Client: The target is large ribosomal subunit protein mL49 from Cypriniformes: MNYIVTPPSLPYMIRRSRMHNVPVYSDIKHGNQHSTLLRKVEGDIWALNKDVKEFLLGLLGKEPPTQVNEVTGTIRIKGQFDKELKDWLLKKGF

The starting nanobody is: QVQLQESGGGLVQAGGSLRLSCAASGSSSDLRMMGWYRQAPGKQREFVAISWGGIDFYAGSVKGRFTISRDNAKNTVYLQMNSLEPEDTAVYYCNVTYGGKLYWGQGTQVTVSA

Predicted complex (target, then binder):
């Protein structure tokens, strides 16, 4: 059941955080390796991963590496794209 | 495999308008991502606008002046450019994503005179 505020006809859902924010975060590993985390993904996380890679390919001119964790409902994207991905998710109706 | 044909570039005075078109052929009617980049002399190619699945994104420098739109039946993307400034002078490139790859047109020159 998809009861997010607007029903995007998509095979996945992203739930807002407790503070009602889109759960997209910036992360730094080893002091200099930036990544972007999409959390609280439900449904077909691989479909979301495909859409994210397609969006970023168009925005950046190249496809960034991603890592999907089906257990935690998380996608990690190499690079810092938290602002772009938040805006993208908001415009999709999440 | 995808062929892109840009048109609509030219010379225009500052404050003027141009409308760019880009038709894609050799693909299905389901091109989700179509967009525009530009490259000014001596600069790197920069993002201008994309339309992804009916959702439009703009570079900050063109927001409010440029409008991207699509005709999905014709696999054609448009860029309406208003309030043009000399800094908008560049070769404008259409792009699409197909089969996980990004395809580029050959570009159309836009020149904005003072």
């Amino acid at each position: 059941m998809n009861y997010i505020v607007t029903p995007p006809s998509l095979p996945y859902m992203i739930r807002r955080s407790r503070m009602h924010n889109v759960p997209v975060y910036s992360d730094i590993k080893h002091g200099n390796q930036h990544s972007t985390l999409l959390r609280k993904v439900e449904g077909d996380i691989w479909a979301l991963n495909k859409d994210v890679k397609e969006f970023l390919l168009g925005l950046l001119g190249k496809e960034p590496p991603t890592q999907v964790n089906e257990v935690t409902g998380t996608i990690r994207i190499k690079g810092q794209f938290d602002k772009e991905l938040k805006d993208w998710l908001l415009k999709k109706g999440f | 495999q995808v062929q892109l044909q840009e048109s609509g570039g030219g010379l225009v005075q500052a404050g003027g308008s141009l409308r760019l078109s880009c038709a894609a052929s050799g693909s299905s009617s389901d091109l989700r991502m179509m967009g525009w980049y530009r490259q000014a002399p001596g600069k790197q190619r920069e993002f201008v606008a994309i339309s992804w699945g009916g959702i439009d994104f703009y570079a900050g420098s063109v927001k409010g002046r440029f409008t991207i739109s699509r005709d999905n039946a014709k696999n054609t993307v448009y860029l309406q450019m208003n309030s043009l400034e000399p800094e908008d002078t560049a070769v404008y490139y259409c792009n699409v994503t197909y089969g996980g790859k990004l395809y580029w047109g050959q570009g159309t020159q836009v020149t904005v005179s003072a």

Consultant: Every structure and binding outcome here is a computed prediction, with nothing measured experimentally.

Client: The first candidate is T97N in CDR3, numbering sequentially along the chain. What happens?

Consultant: Predicted binding is improved. Asn97 lies against the target's Leu57 just as threonine does, so the contacts leave the gain unexplained. This becomes the template.

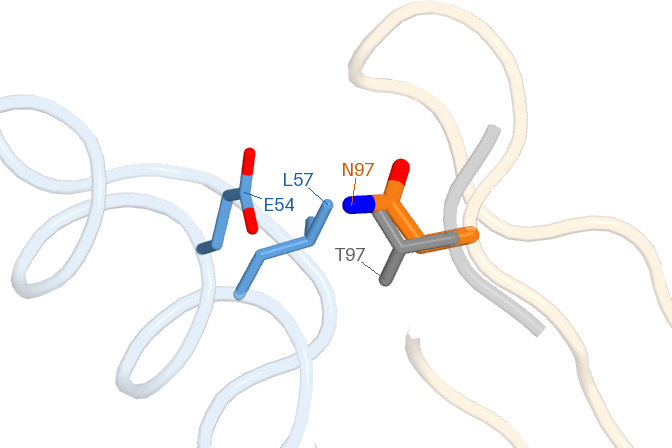
T97N beside target Glu54 and Leu57, with the old side chain gray, the new one orange and target residues blue. Only one of the repeated predictions is pictured each time, with dashes for its possible hydrogen bonds; the text follows the consensus of the predictions, so the two can differ.

Client: What about I55L in CDR2?

Consultant: It is predicted to be neutral. Either isomer rests against the target's Lys91 and Lys92. The binder's Asn97 gains a hydrogen bond to target Glu54, without evident benefit. The template stays.

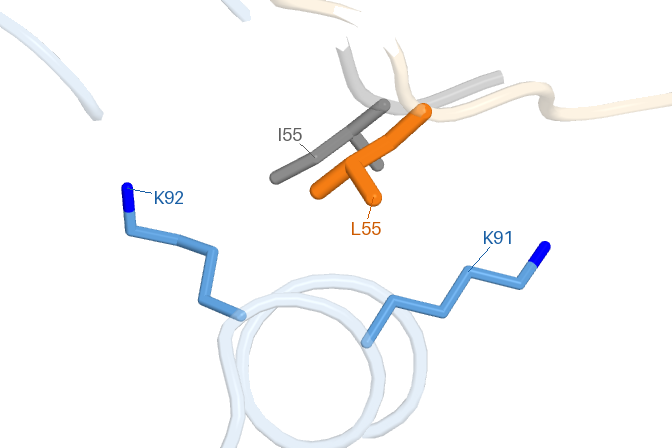
I55L with target Lys91 and Lys92.

Client: And I50G, also in CDR2?

Consultant: Predicted binding is greatly reduced. Ile50 covers the target's Phe55 and Gly58, whereas the glycine candidate cannot be placed reliably. Removing the side chain entirely may loosen the binder's strand as well as its packing.

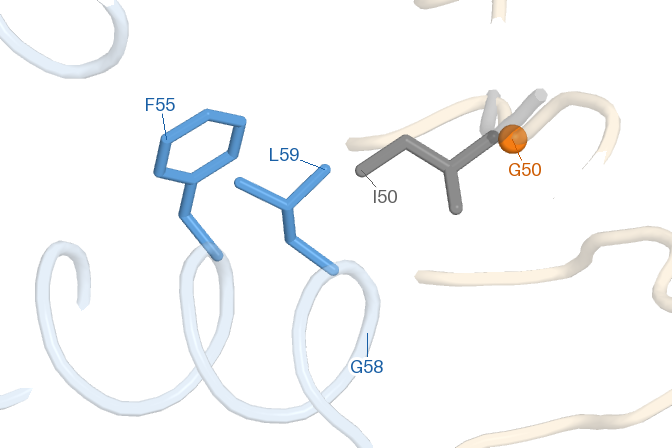
I50G with target Phe55, Gly58 and Leu59.

Client: How does M33L in CDR1 fare?

Consultant: It is a much better predicted binder and becomes the template. Methionine reaches only the target's Gly58, while leucine also meets Glu54 and Leu57, and the binder's Asn97 hydrogen-bonds to Glu54. Glycine leaves an open patch on the target helix, which a branched hydrophobic side chain probably fills well.

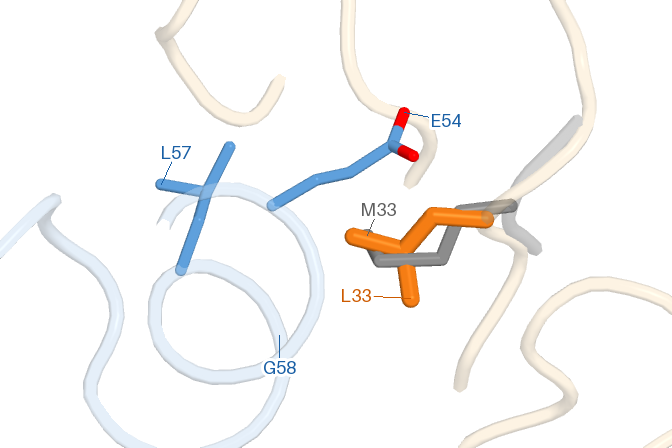
M33L with target Glu54, Leu57 and Gly58.

Client: What does D30T/G100L/L102F do?

Consultant: The combination is predicted to be strongly deleterious, with no dependable binding arrangement. In the template, Asp30 has no consistent contact, Gly100 grazes target Leu57 and Glu63, and Leu102 sits against target Leu57 and Gly61. Extra bulk might crowd CDR3, but no single substitution can be blamed.

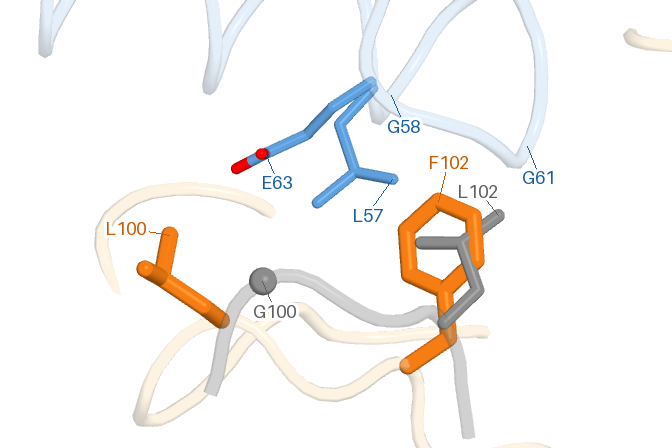
L102F and G100L with target Leu57, Gly58, Gly61 and Glu63.

Client: And F57Y/G100R/K101R?

Consultant: Predicted binding is essentially unchanged, so the template stands. In CDR2, Phe57 contacts the target's Phe55, Asp87, Trp88 and Lys91; tyrosine trades the last two for Leu59 and Glu84, while the binder's Ile55 picks up Trp88. Arg100 forms a salt bridge with target Glu63 but approaches the similarly charged Lys53. Position 101 still only skims the target. Gains and losses may cancel.

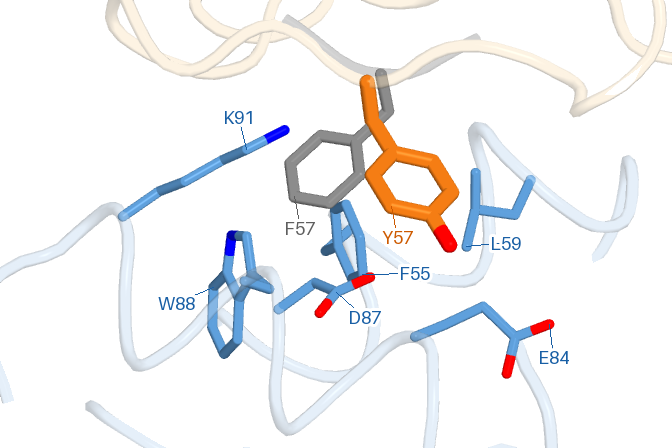
F57Y with target Phe55, Leu59, Glu84, Asp87, Trp88 and Lys91.

Client: What about D56Y in CDR2?

Consultant: This substitution is predicted to be neutral and is not kept. Both residues hydrogen-bond to target Lys91 through their own backbone, which probably makes the side chain unimportant.

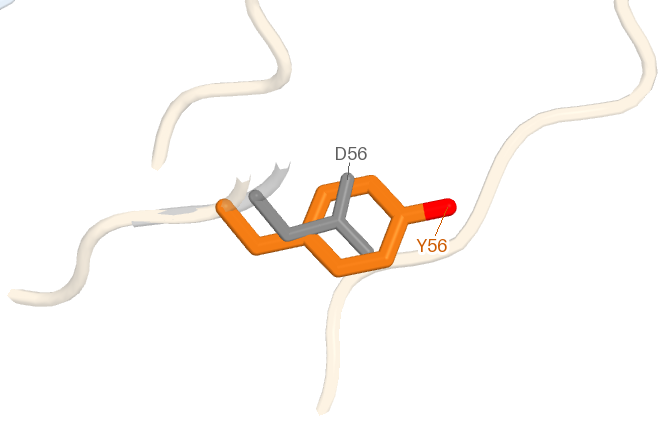
D56Y, with no target residue near enough to draw.

Client: How does D30G/G100N/L102A compare?

Consultant: It is a far poorer predicted binder, and its position on the target is uncertain. Asp30 and Gly100 have little contact to lose, so shrinking Leu102 away from target Leu57 and Gly61 is a plausible cause, though it is not isolated.

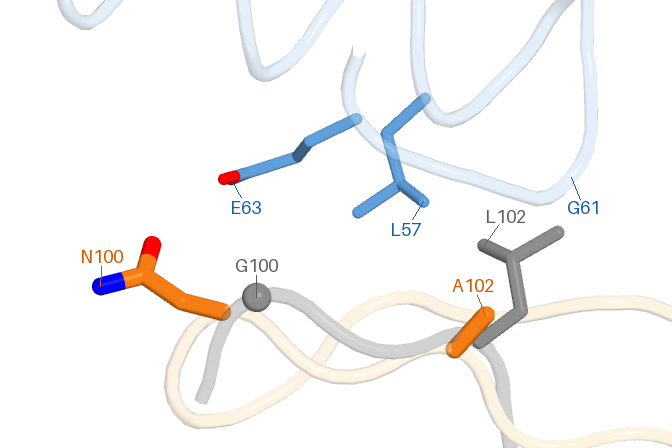
L102A and G100N with target Leu57, Gly61 and Glu63.

Client: And I50L/F57I/L102F?

Consultant: Predicted binding is sharply reduced. Leu50 keeps isoleucine's contacts and Phe102 adds target Gly58, but Ile57 loses target Asp87 and Trp88. Although the binder's Ile55 gains Trp88, its Leu33 loses target Leu57 and its Trp52 loses target Phe55. Staying hydrophobic seems insufficient when the shapes change.

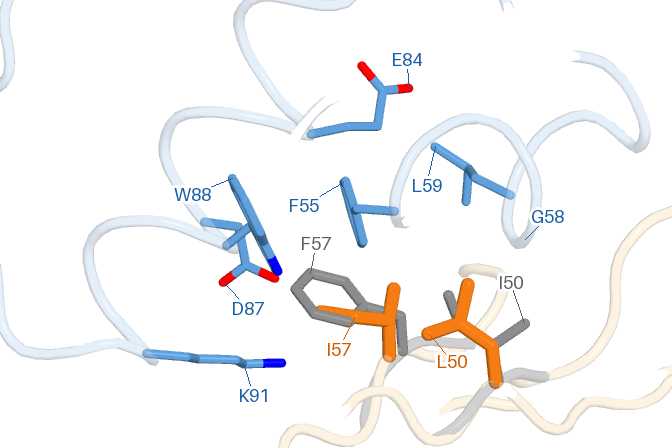
F57I and I50L with target Phe55, Gly58, Leu59, Glu84, Asp87, Trp88 and Lys91.

Client: What happens with W52S in CDR2?

Consultant: It is predicted to be highly deleterious, and no convincing complex emerges. Trp52 spans two target helices, touching Asp51, Glu54, Phe55, Trp88 and Lys92 and hydrogen-bonding to Glu54. Serine is presumably far too small to replace that ring.

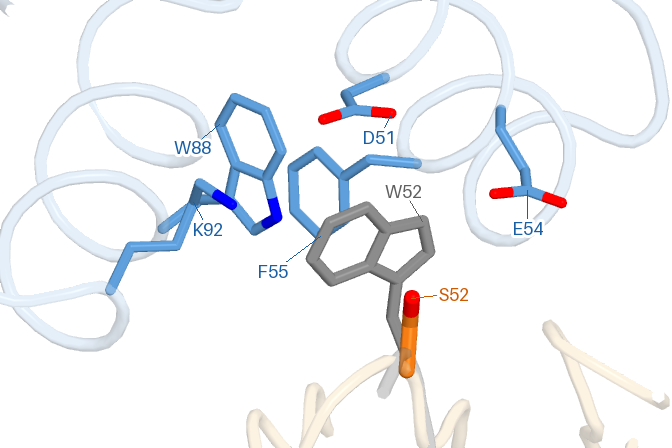
W52S laid onto the template's pose, with target Asp51, Glu54, Phe55, Trp88 and Lys92.

Client: What about F57Y/K101A/L102Y?

Consultant: This is a much poorer predicted binder, without a trustworthy orientation. Tyr57 is tolerated in an earlier combination and Lys101 hardly reaches the target, so suspicion falls on putting a large, polar-tipped ring where Leu102 meets target Leu57 and Gly61.

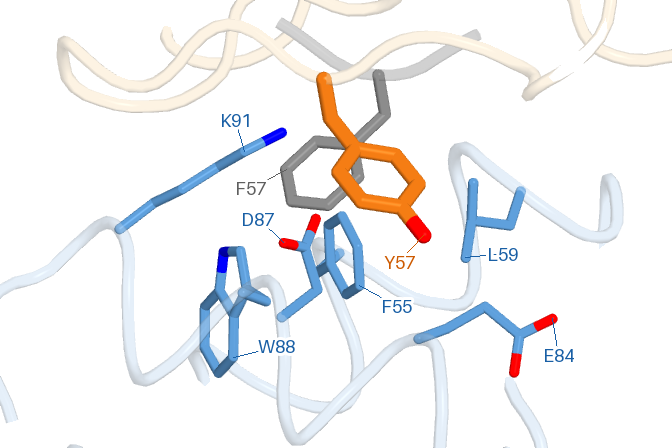
F57Y with target Phe55, Leu59, Glu84, Asp87, Trp88 and Lys91.

Client: And L33S?

Consultant: Predicted binding is reduced. Serine merely brushes target Gly58, giving up leucine's contacts with Glu54 and Leu57. The binder's Asn97 loses those same two partners, and its Ile50 loses target Leu59, suggesting that Leu33 helps seat its neighbors.

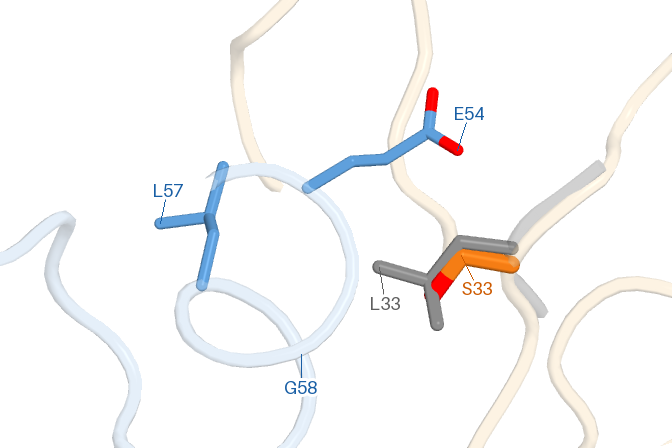
L33S with target Glu54, Leu57 and Gly58.

Client: How does R32S in CDR1 fare?

Consultant: Predicted binding is greatly reduced. Arginine's salt bridges with target Asp51 and Glu54 give way to a hydrogen bond with Glu54. The binder's Phe57 gains target Leu59, but its Leu33, Ile50 and Trp52 each lose some packing. This acidic patch appears to need a long, positive partner.

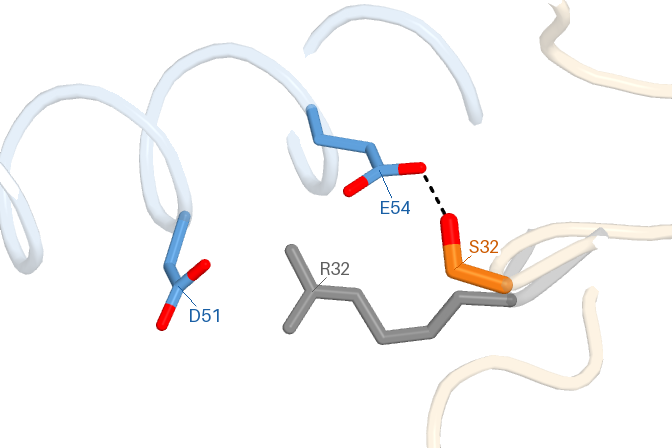
R32S with target Asp51 and Glu54.

Client: What does F57H do?

Consultant: It is predicted to be neutral, leaving the template in place. Histidine keeps target Phe55 and adds Leu59, but drops Asp87, Trp88 and Lys91, while the binder's Ile55 reaches Trp88. A smaller aromatic ring apparently suffices.

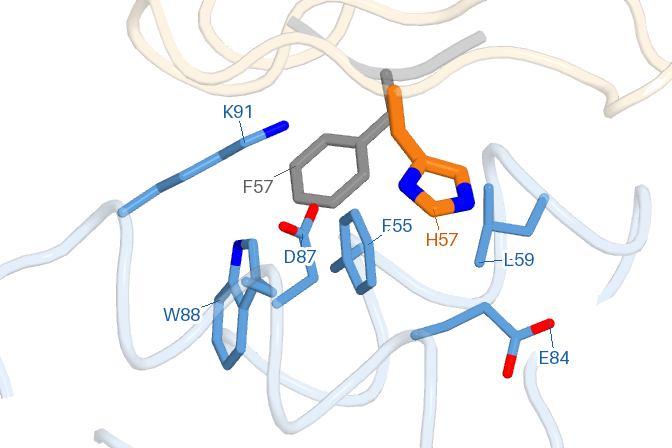
F57H with target Phe55, Leu59, Glu84, Asp87, Trp88 and Lys91.

Client: And F57L?

Consultant: That is a poorer predicted binder. Of phenylalanine's target partners, leucine retains only Phe55. Taken with histidine, this suggests that a flat ring matters more here than hydrophobicity alone.

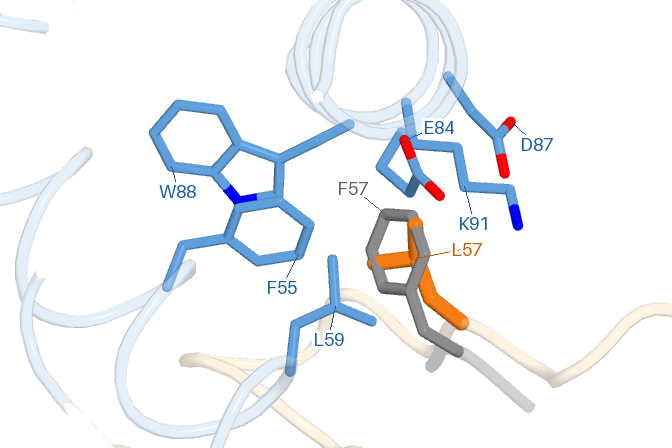
F57L with target Phe55, Leu59, Glu84, Asp87, Trp88 and Lys91.

Client: What about L33Q?

Consultant: It is predicted to be strongly deleterious. Glutamine touches target Glu54 and hydrogen-bonds to its backbone, but abandons Leu57 and Gly58. The binder's Ile50 and Asn97 suffer the same losses as with serine. A polar bond seems a poor exchange for leucine's nonpolar fit.

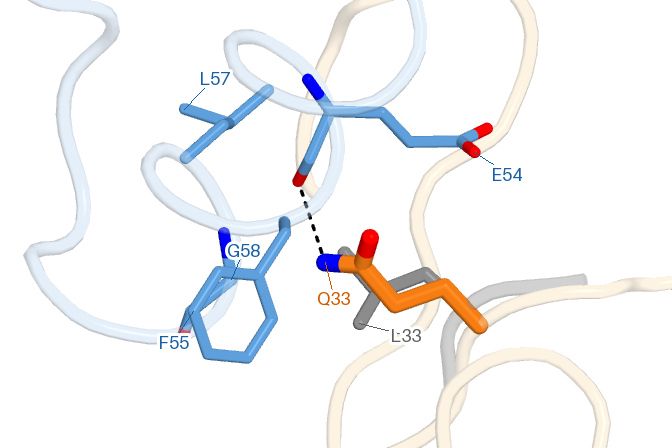
L33Q with target Glu54, Phe55, Leu57 and Gly58.

Client: How does F57Y/N97R/K101R compare?

Consultant: Predicted binding is severely reduced, and the pose is unresolved. Tyr57 and Arg101 both appear in an earlier neutral candidate, which points tentatively to Arg97. It may be too long for the space where asparagine bonds to target Glu54 and touches Leu57.

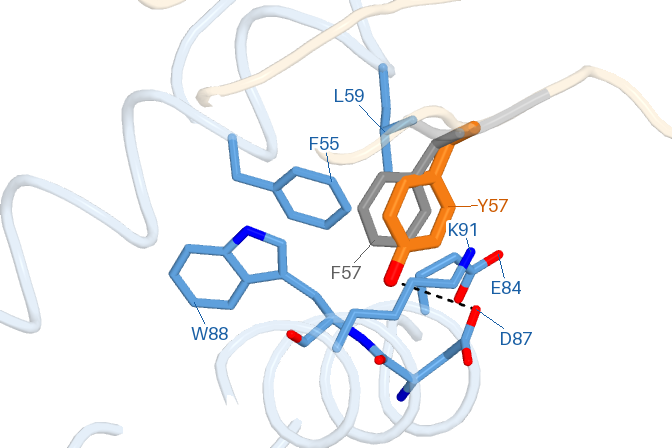
F57Y with target Phe55, Leu59, Glu84, Asp87, Trp88 and Lys91.

Client: And I50S/G99N/G100R?

Consultant: This is predicted to be beneficial and becomes the template. Arg100 again pairs with target Glu63, despite nearby Lys53. Asn99, like glycine, makes no lasting contact. Ser50 gives up target Phe55 and Gly58 and only grazes Leu59, while the binder's framework Phe47 gains Gly58. Isoleucine is therefore dispensable in this setting, and the earlier glycine result may reflect flexibility. The salt bridge could help, but it also occurs in a neutral candidate, so the credit cannot be assigned.

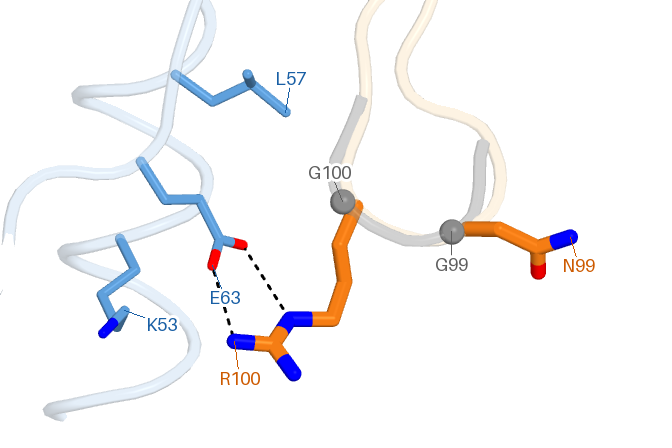
G100R and G99N with target Lys53, Leu57 and Glu63.

Client: Which design is best overall?

Consultant: That last one, carrying M33L/I50S/T97N/G99N/G100R. It is a far better predicted binder than the start, with a moderately confident modelled interface: QVQLQESGGGLVQAGGSLRLSCAASGSSSDLRLMGWYRQAPGKQREFVASSWGGIDFYAGSVKGRFTISRDNAKNTVYLQMNSLEPEDTAVYYCNVNYNRKLYWGQGTQVTVSA

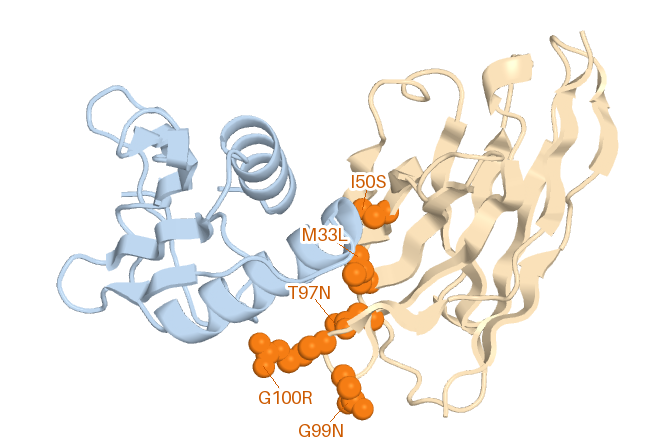
The final complex, with the target pale blue, the binder pale orange and side chains differing from the start as orange spheres.

Client: What does this target want from a binder?

Consultant: The predictions favor close coverage of the target helix from Asp51 to Leu60. On the binder, that means positive Arg32 against Asp51 and Glu54, hydrophobic Leu33 over Gly58, and compact, polar Asn97 beside Glu54. Large Trp52 and an aromatic ring at 57 link target Phe55 to the helix bearing Trp88. Framework Tyr37 hydrogen-bonds to the target backbone from Gly58 to Gly61, though no candidate varies it. Arginine at 100 suits target Glu63, with uncertain benefit, and binder positions 55 and 56 tolerate the substitutions tried.

The predictions disfavor serine at binder positions 32 and 52, polar residues at 33, glycine at 50 and aliphatic side chains at 57. Arginine at 97 and replacements for Leu102 also look best avoided, although that evidence comes only from combined substitutions.